# Reading a minibinder's interface with NADH dehydrogenase

The starting design was a 72-residue helical minibinder set against NADH dehydrogenase from Eubacteriales, or possibly a single domain of that protein. All structures and binding outcomes here are predictions from modeled complexes, and none was measured.

Target sequence: MVVKVCVGSACYVKGSHKVINRIKELIELNNLKDKVELKAAFCLGHCTNAVSVEIDETDIFGVDFNNVDEFFNTYIKKKVE

Starting binder: SLSNRDDILLMRVIKQIAAITRRKSAEAKSDREKEVAIREIIRIAERVAAREGASDLVLRLTKNFIRLVFYL

Computed backbone of the complex, before any changes:
Amino acid sequence: MVVKVCVGSACYVKGSHKVINRIKELIELNNLKDKVELKAAFCLGHCTNAVSVEIDETDIFGVDFNNVDEFFNTYIKKKVE
Amino acid sequence: SLSNRDDILLMRVIKQIAAITRRKSAEAKSDREKEVAIREIIRIAERVAAREGASDLVLRLTKNFIRLVFYL
Repeated sequence: MVVKVCVGSACYVKGSHKVINRIKELIELNNLKDKVELKAAFCLGHCTNAVSVEIDETDIFGVDFNNVDEFFNTYIKKKVE
Repeated sequence: SLSNRDDILLMRVIKQIAAITRRKSAEAKSDREKEVAIREIIRIAERVAAREGASDLVLRLTKNFIRLVFYL
């Protein structure tokens, strides 16, 4: 699974680093380093009110510090376990 | 969260270095090449931040952005 987090200027101001750091922590806590590749992207097309996150070049989600744990569990963890 | 001014200045500084950061990160093949490129971009970012009147916080967040692009 490839997870791309937008680091464009608007998304970075919205907190891309916080979203990336939390997703990295959750990957470690769940022992998923061999199943999930986390990447930065500069353009994912559509800006959201939150940080844009793309899964496997298909789905784009708005992720922030408040929903990142739920997002991870629903769309990353459950899909690779 | 940043103040509104810091948000504007952070966006402005990142926009000015994003293209070179993206290009250099794609070109660098080793950690040594990455660190050389990061130092070059940080020098540019320092000059841009000074020109824009950006705070130390904005500059620190810009340096974090550069390293994130290279090491993620």

The binder met the target with its first and third helices. On helix 1, Asp7, Leu10, Met11 and Ile14 covered a helical patch formed by target Ser9, Ala10, Tyr12 and Val13, while binder Arg22 rested on target Phe42.

On helix 3, the backbones of Leu61 and Phe65 hydrogen-bonded to target Tyr12, and the Phe65 ring lay among target Val7, Tyr12 and Phe42. Binder Leu68 met target Ile20, and binder Val69 met target Phe42. The binder's terminal Leu72 nestled against target Ile20 and the strand residues Leu38, Lys39 and Ala40.

Each trial changed the best design so far, called the reference, and was compared with it. Changes always name binder residues.

## 1. Asp7Asn/Val69Leu

In predicted binding, Asp7Asn/Val69Leu made the binder inferior to the reference, which was the starting design. Binder Asp7 had lain against target Val13, and Val69 against target Phe42. The variant could not be placed reliably, so its contacts were unknown. The larger leucine may have crowded the interface, but neither change was tested alone.

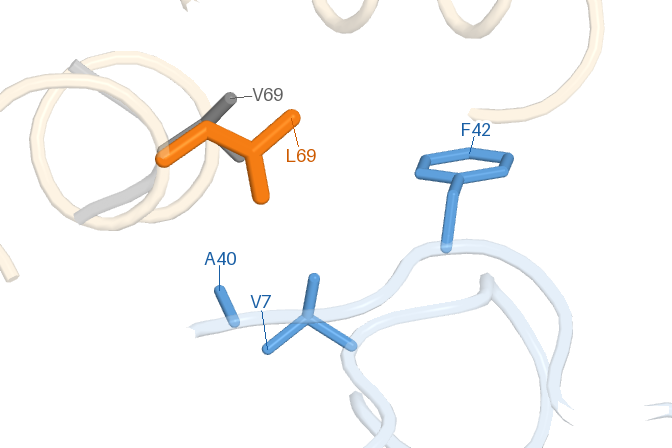
Val69Leu near target Val7, Ala40 and Phe42, with the old side chain gray, the new one orange and target residues blue. Each close-up shows one of several predicted models, with close polar atoms joined by dashes; some don't hold up in repeat predictions, and the text doesn't count them.

## 2. Leu61Phe

With Leu61Phe, the binder's affinity was expected to fall. Leu61 had hydrogen-bonded to target Tyr12 through its backbone, and the variant gave no dependable binding arrangement. Phenylalanine offers the same backbone atoms, so the trouble may have been fitting a rigid ring so near the tyrosine.

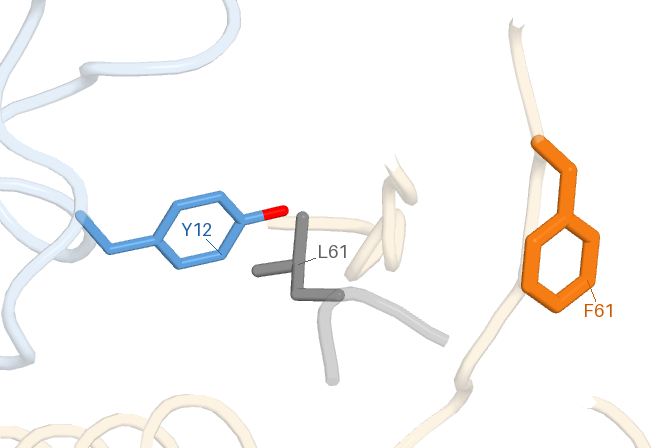
Leu61Phe beside target Tyr12, with the variant laid onto the reference pose.

## 3. Phe65Pro

Phe65Pro probably left the binder holding the target less tightly, according to the prediction. Phe65 had supplied a ring to target Val7, Tyr12 and Phe42, along with a backbone hydrogen bond to that tyrosine. No trustworthy pose emerged with proline, which plausibly both removed the aromatic packing and distorted helix 3.

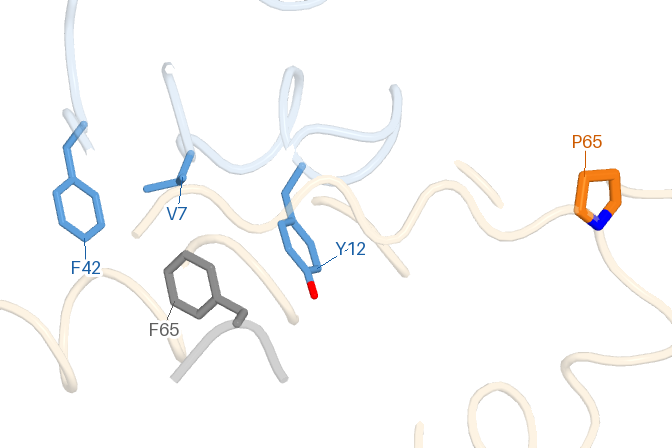
Phe65Pro overlaid on the reference pose, among target Val7, Tyr12 and Phe42.

## 4. Leu61Trp/Leu68Val

Judged against the reference, the Leu61Trp/Leu68Val variant's modeled hold was looser. The original leucines had engaged target Tyr12 and Ile20, respectively, whereas the variant's placement was uncertain. Tryptophan adds considerable bulk, while valine shortens the reach and suits helices less well. Either could have been responsible.

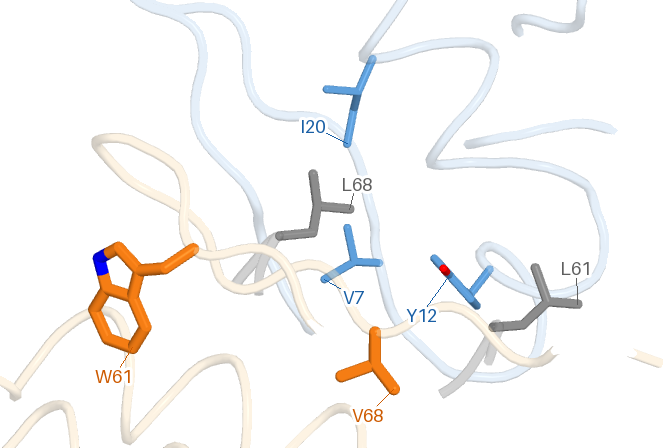
Leu61Trp/Leu68Val superimposed on the reference pose, with target Val7, Tyr12 and Ile20.

## 5. Asp7Leu/Lys15Ser

For computed binding, Asp7Leu/Lys15Ser ranked below the reference, so the starting design stayed. Binder Asp7 had contacted target Val13, and Lys15 had only grazed target Ser9. Leucine might seem a natural partner for valine, but without a reliable model of the new complex, the contacts could not explain the loss.

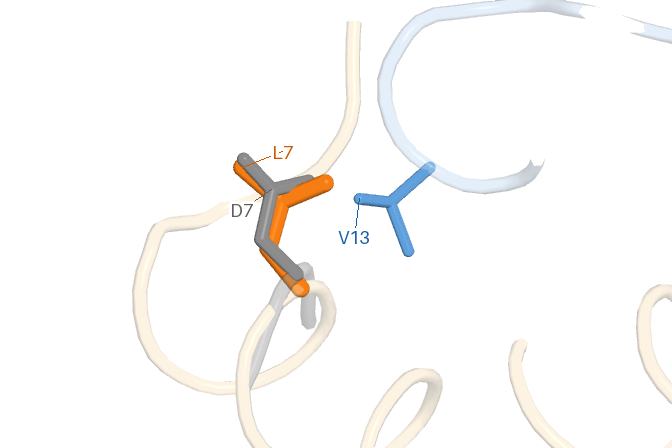
Asp7Leu beside target Val13.

## 6. Phe65Trp/Tyr71Ser

When the binder carried Phe65Trp/Tyr71Ser, its predicted affinity rose greatly, and this variant became the reference. Trp65 kept the packing against target Tyr12 and Phe42 and the backbone hydrogen bond to Tyr12. Where phenylalanine had simply leaned on target Val7, tryptophan hydrogen-bonded to that residue's backbone, as its ring NH allows.

Binder Tyr71 had lacked a steady partner, and Ser71 just brushed target Lys24. The new hydrogen bond is an attractive explanation, but the changes came together and the gain cannot be assigned to either.

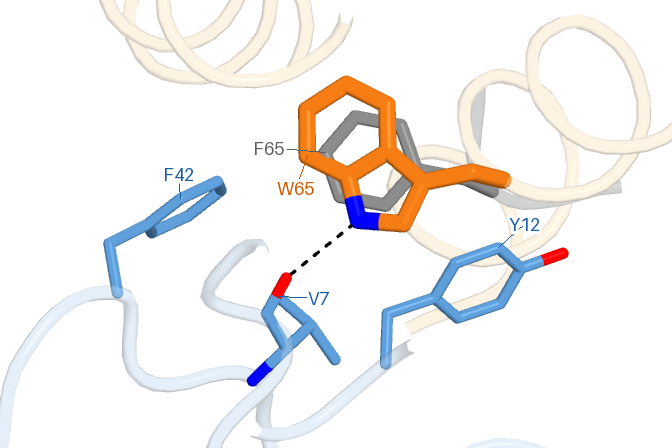
Phe65Trp among target Val7, Tyr12 and Phe42.

## 7. Leu10Val/Ser71Trp

Leu10Val/Ser71Trp was predicted to leave the binder less tightly bound than the new reference. Val10 still met target Tyr12 and Val13, but Trp71 gave up serine's faint touch on target Lys24 and found no lasting replacement. Binder Leu68 also lost a contact it had in this reference with target His17. That suggests a small shift of helix 3, though either change could have caused it.

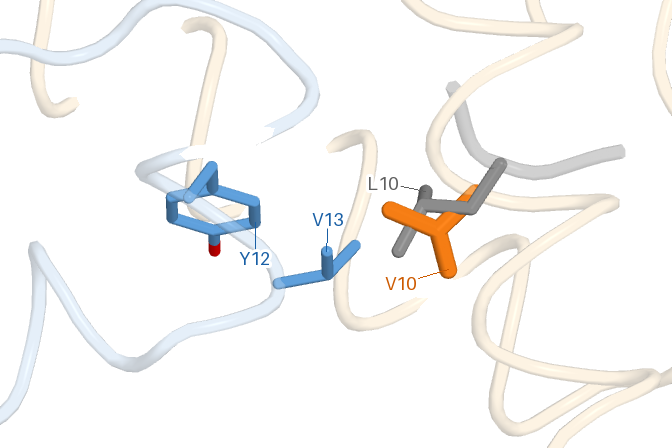
Leu10Val against target Tyr12 and Val13.

## 8. Leu10Ala

Compared with the reference, the Leu10Ala variant's computed grip was far looser. Leucine had covered target Tyr12 and Val13, while alanine scarcely reached Val13. A lone methyl group was presumably too small to shield this hydrophobic patch from water.

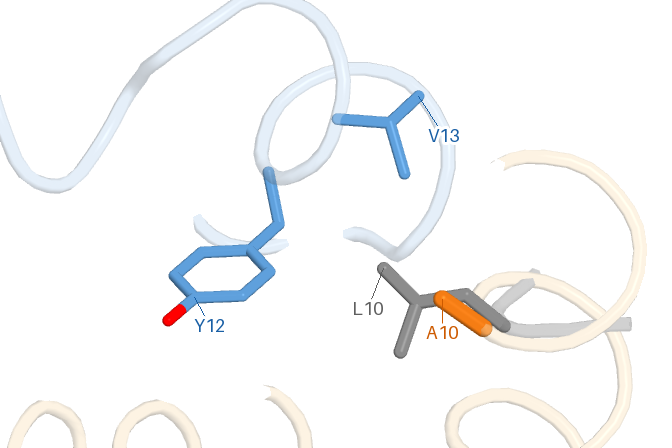
Leu10Ala next to target Tyr12 and Val13.

## 9. Ile14Val

In terms of predicted binding, Ile14Val put the binder about on par with the reference, and it was not carried forward. Isoleucine had touched target Ser9 and Tyr12, and valine, one carbon smaller, kept only Ser9. This particular contact with the tyrosine apparently contributed little.

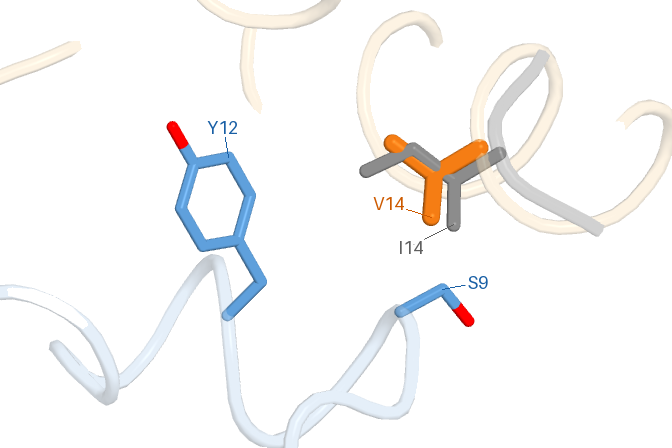
Ile14Val near target Ser9 and Tyr12.

## 10. Leu68Ser

With Leu68Ser in place, expected affinity fell sharply. In the reference, Leu68 sat among target Tyr12, His17 and Ile20, but serine made only glancing contact with the latter two. A small polar side chain probably left this largely nonpolar space unfilled.

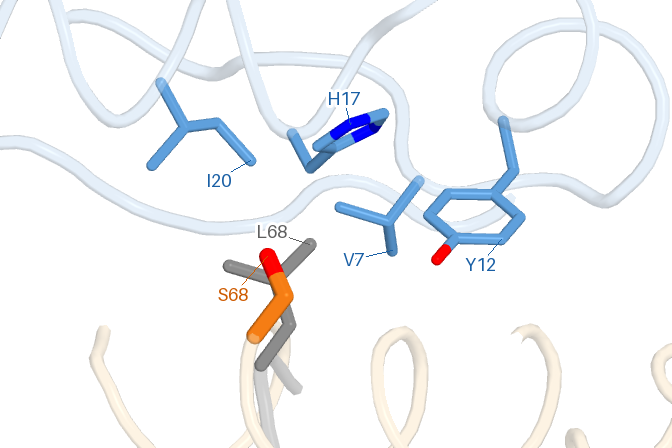
Leu68Ser with target Val7, Tyr12, His17 and Ile20.

## 11. Leu61Val

Leu61Val likely left the binder attached less tightly, as modeled. Valine rested against target Tyr12 but lacked leucine's backbone hydrogen bond to it, and binder Leu10 lost its contact with the same tyrosine. Branching close to the backbone may have disturbed how the ring sat between the binder's helices. A side chain can thus matter even where the visible bond comes from the main chain.

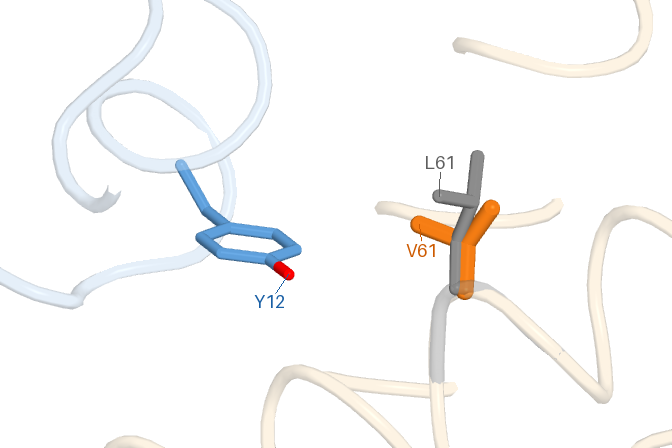
Leu61Val beside target Tyr12.

## 12. Arg22Tyr/Leu61Val

Set against the reference, the Arg22Tyr/Leu61Val variant's predicted hold was much looser. Binder Arg22 had lain on target Phe42 and Leu61 had bonded to target Tyr12, but the variant had no convincing placement. Since Leu61Val alone cost less, Arg22Tyr probably added harm, at least in this pairing. A stiff ring may substitute poorly for arginine's flexible chain.

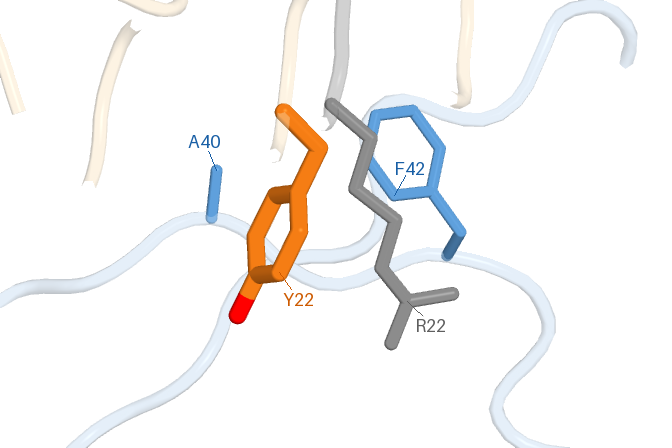
Arg22Tyr near target Ala40 and Phe42.

## 13. Ser71Glu

As to modeled binding, Ser71Glu made the design inferior to the reference. Serine's light touch on target Lys24 became a salt bridge, yet binder Leu68 came away from target Tyr12. Exposed salt bridges often yield little because water already stabilizes both charges, and this one may not have repaid the lost packing.

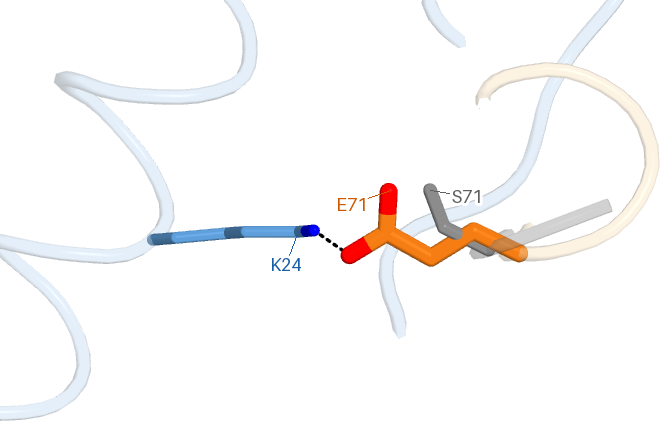
Ser71Glu beside target Lys24.

## 14. Leu72Met

When the binder carried Leu72Met, its computed affinity held roughly steady, and the reference kept leucine. Methionine reached the same target residues: Ile20, Leu38, Lys39 and Ala40. This terminal site seemed to accept either of these similarly sized hydrophobic side chains.

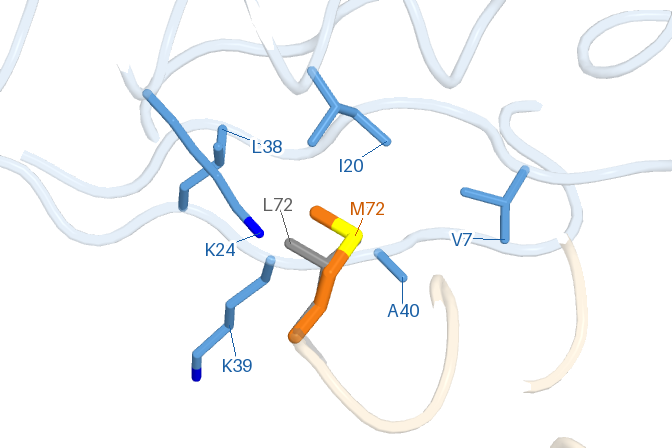
Leu72Met among target Val7, Ile20, Lys24, Leu38, Lys39 and Ala40.

## 15. Asp7Lys

Asp7Lys was predicted to leave the binder gripping more tightly, and the change joined the reference. Both side chains lay against target Val13, so the contacts alone did not explain the gain. Lysine's long aliphatic stem may suit valine better than a short carboxylate does, or the reversed charge may have helped. The earlier asparagine and leucine variants carried other changes and could not settle the question.

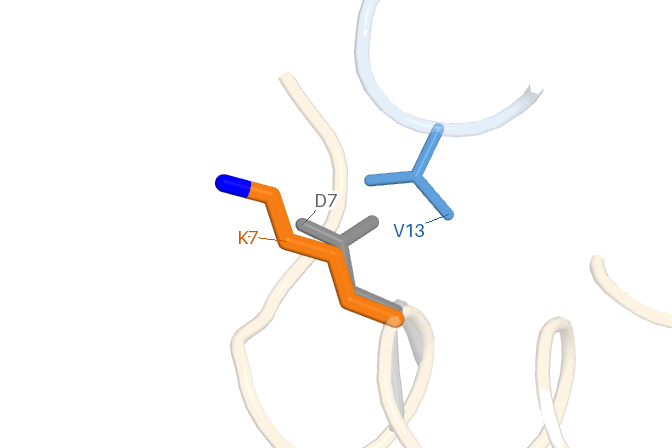
Asp7Lys next to target Val13.

## 16. Val69Phe

Relative to the updated reference, the Val69Phe variant's expected hold was far weaker. Phenylalanine retained valine's contacts with target Val7 and Phe42 and added target Ala40, while binder Ala18 newly reached target Phe42. However, binder Leu72 lost target Leu38. The ring may have wedged the binder's end away from the strand, so that added contacts came with a poorer fit.

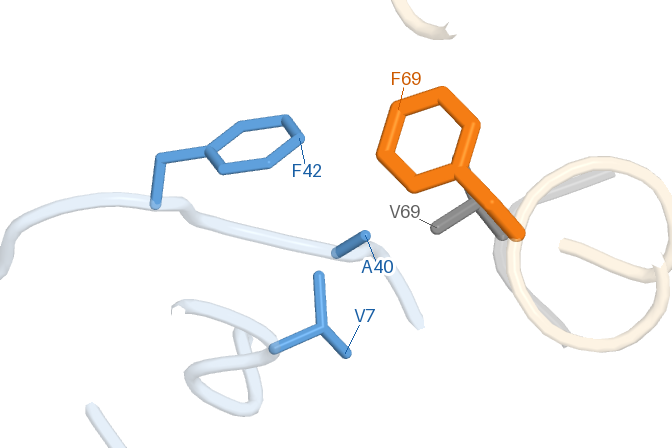
Val69Phe among target Val7, Ala40 and Phe42.

## 17. Lys15Asp

In predicted binding, Lys15Asp made the binder superior to the reference, and it was carried forward. Lysine had only skimmed target Ser9, whereas aspartate formed a hydrogen bond with it. A short carboxylate is a good acceptor for a serine and has little flexibility to lose, which plausibly accounted for the gain.

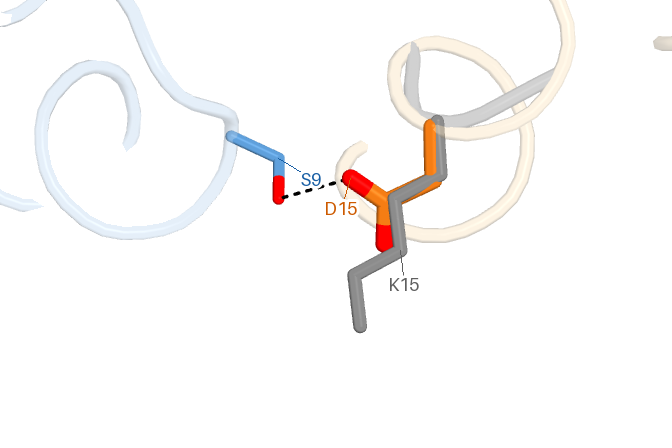
Lys15Asp beside target Ser9.

## 18. Leu68Pro

With Leu68Pro, the binder's modeled affinity dropped steeply. Leucine's packing against target Tyr12, His17 and Ile20 dwindled to a marginal touch on His17. Binder Trp65 also lost its backbone bond to target Tyr12, Val69 left target Val7, and Ser71 lost the hydrogen bond it had by then formed with target Lys24. Such widespread losses suggest that proline, lacking a backbone NH, disrupted the end of helix 3.

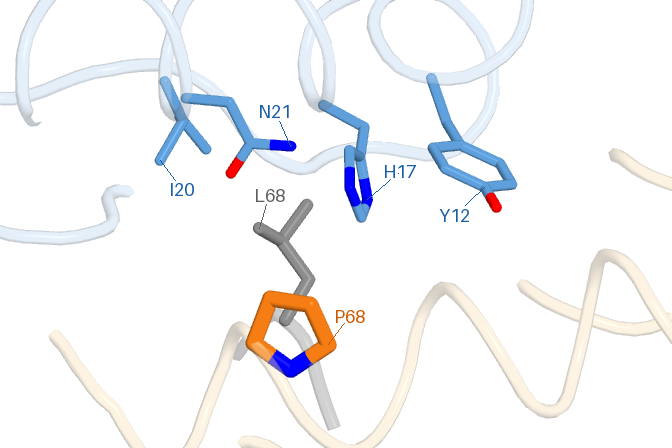
Leu68Pro with target Tyr12, His17, Ile20 and Asn21.

## 19. Leu10Tyr/Leu68Ala

Leu10Tyr/Leu68Ala left the binder far less tightly bound in the prediction, and the reference stood. Binder Leu10 had rested on target Tyr12, and Leu68 on target Tyr12, His17 and Ile20. The new complex was too uncertain to read. Alanine may have left a gap, as serine seemed to, and tyrosine may have crowded position 10, but their effects could not be separated.

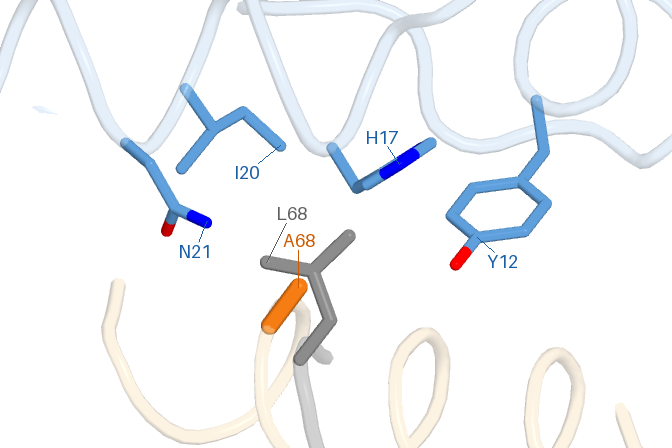
Leu68Ala near target Tyr12, His17, Ile20 and Asn21.

## The final design

The best design overall was the reference from trial 17, carrying Asp7Lys/Lys15Asp/Phe65Trp/Tyr71Ser. Its predicted binding was far better than the starting design's, and its interface was modeled with confidence.

Final binder: SLSNRDKILLMRVIDQIAAITRRKSAEAKSDREKEVAIREIIRIAERVAAREGASDLVLRLTKNWIRLVFSL

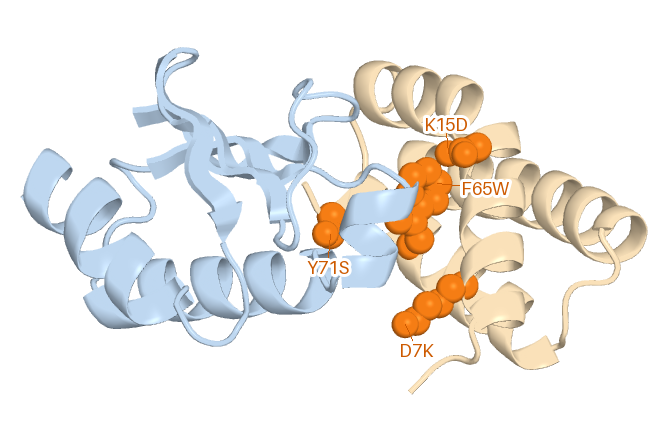
The whole final complex, with the target pale blue, the binder pale orange and side chains that differ from the start as orange spheres.

## What this target wants from a binder

The predictions favored close hydrophobic packing around target Tyr12, extending to target Val7, Val13, Ile20 and Phe42. Binder positions 10, 61, 65, 68 and 69 carried this core. Leucine was preferred at 10, 61 and 68, and compact valine at 69. Tryptophan at 65, introduced together with serine at 71, combined aromatic packing with a hydrogen bond to the target's backbone.

Around that core, the models favored binder Lys7 beside target Val13, Asp15 bonded to target Ser9, and Ser71 near target Lys24. They also gave some reason to keep binder Arg22 against target Phe42. Binder position 14 accepted isoleucine or valine, and 72 accepted leucine or methionine.

The predictions argued against small side chains at binder positions 10 and 68, aromatic rings at 61 and 69, valine at 61, glutamate at 71 and proline within helix 3. An added contact, even a salt bridge, did not pay off in the variants that lost existing packing elsewhere.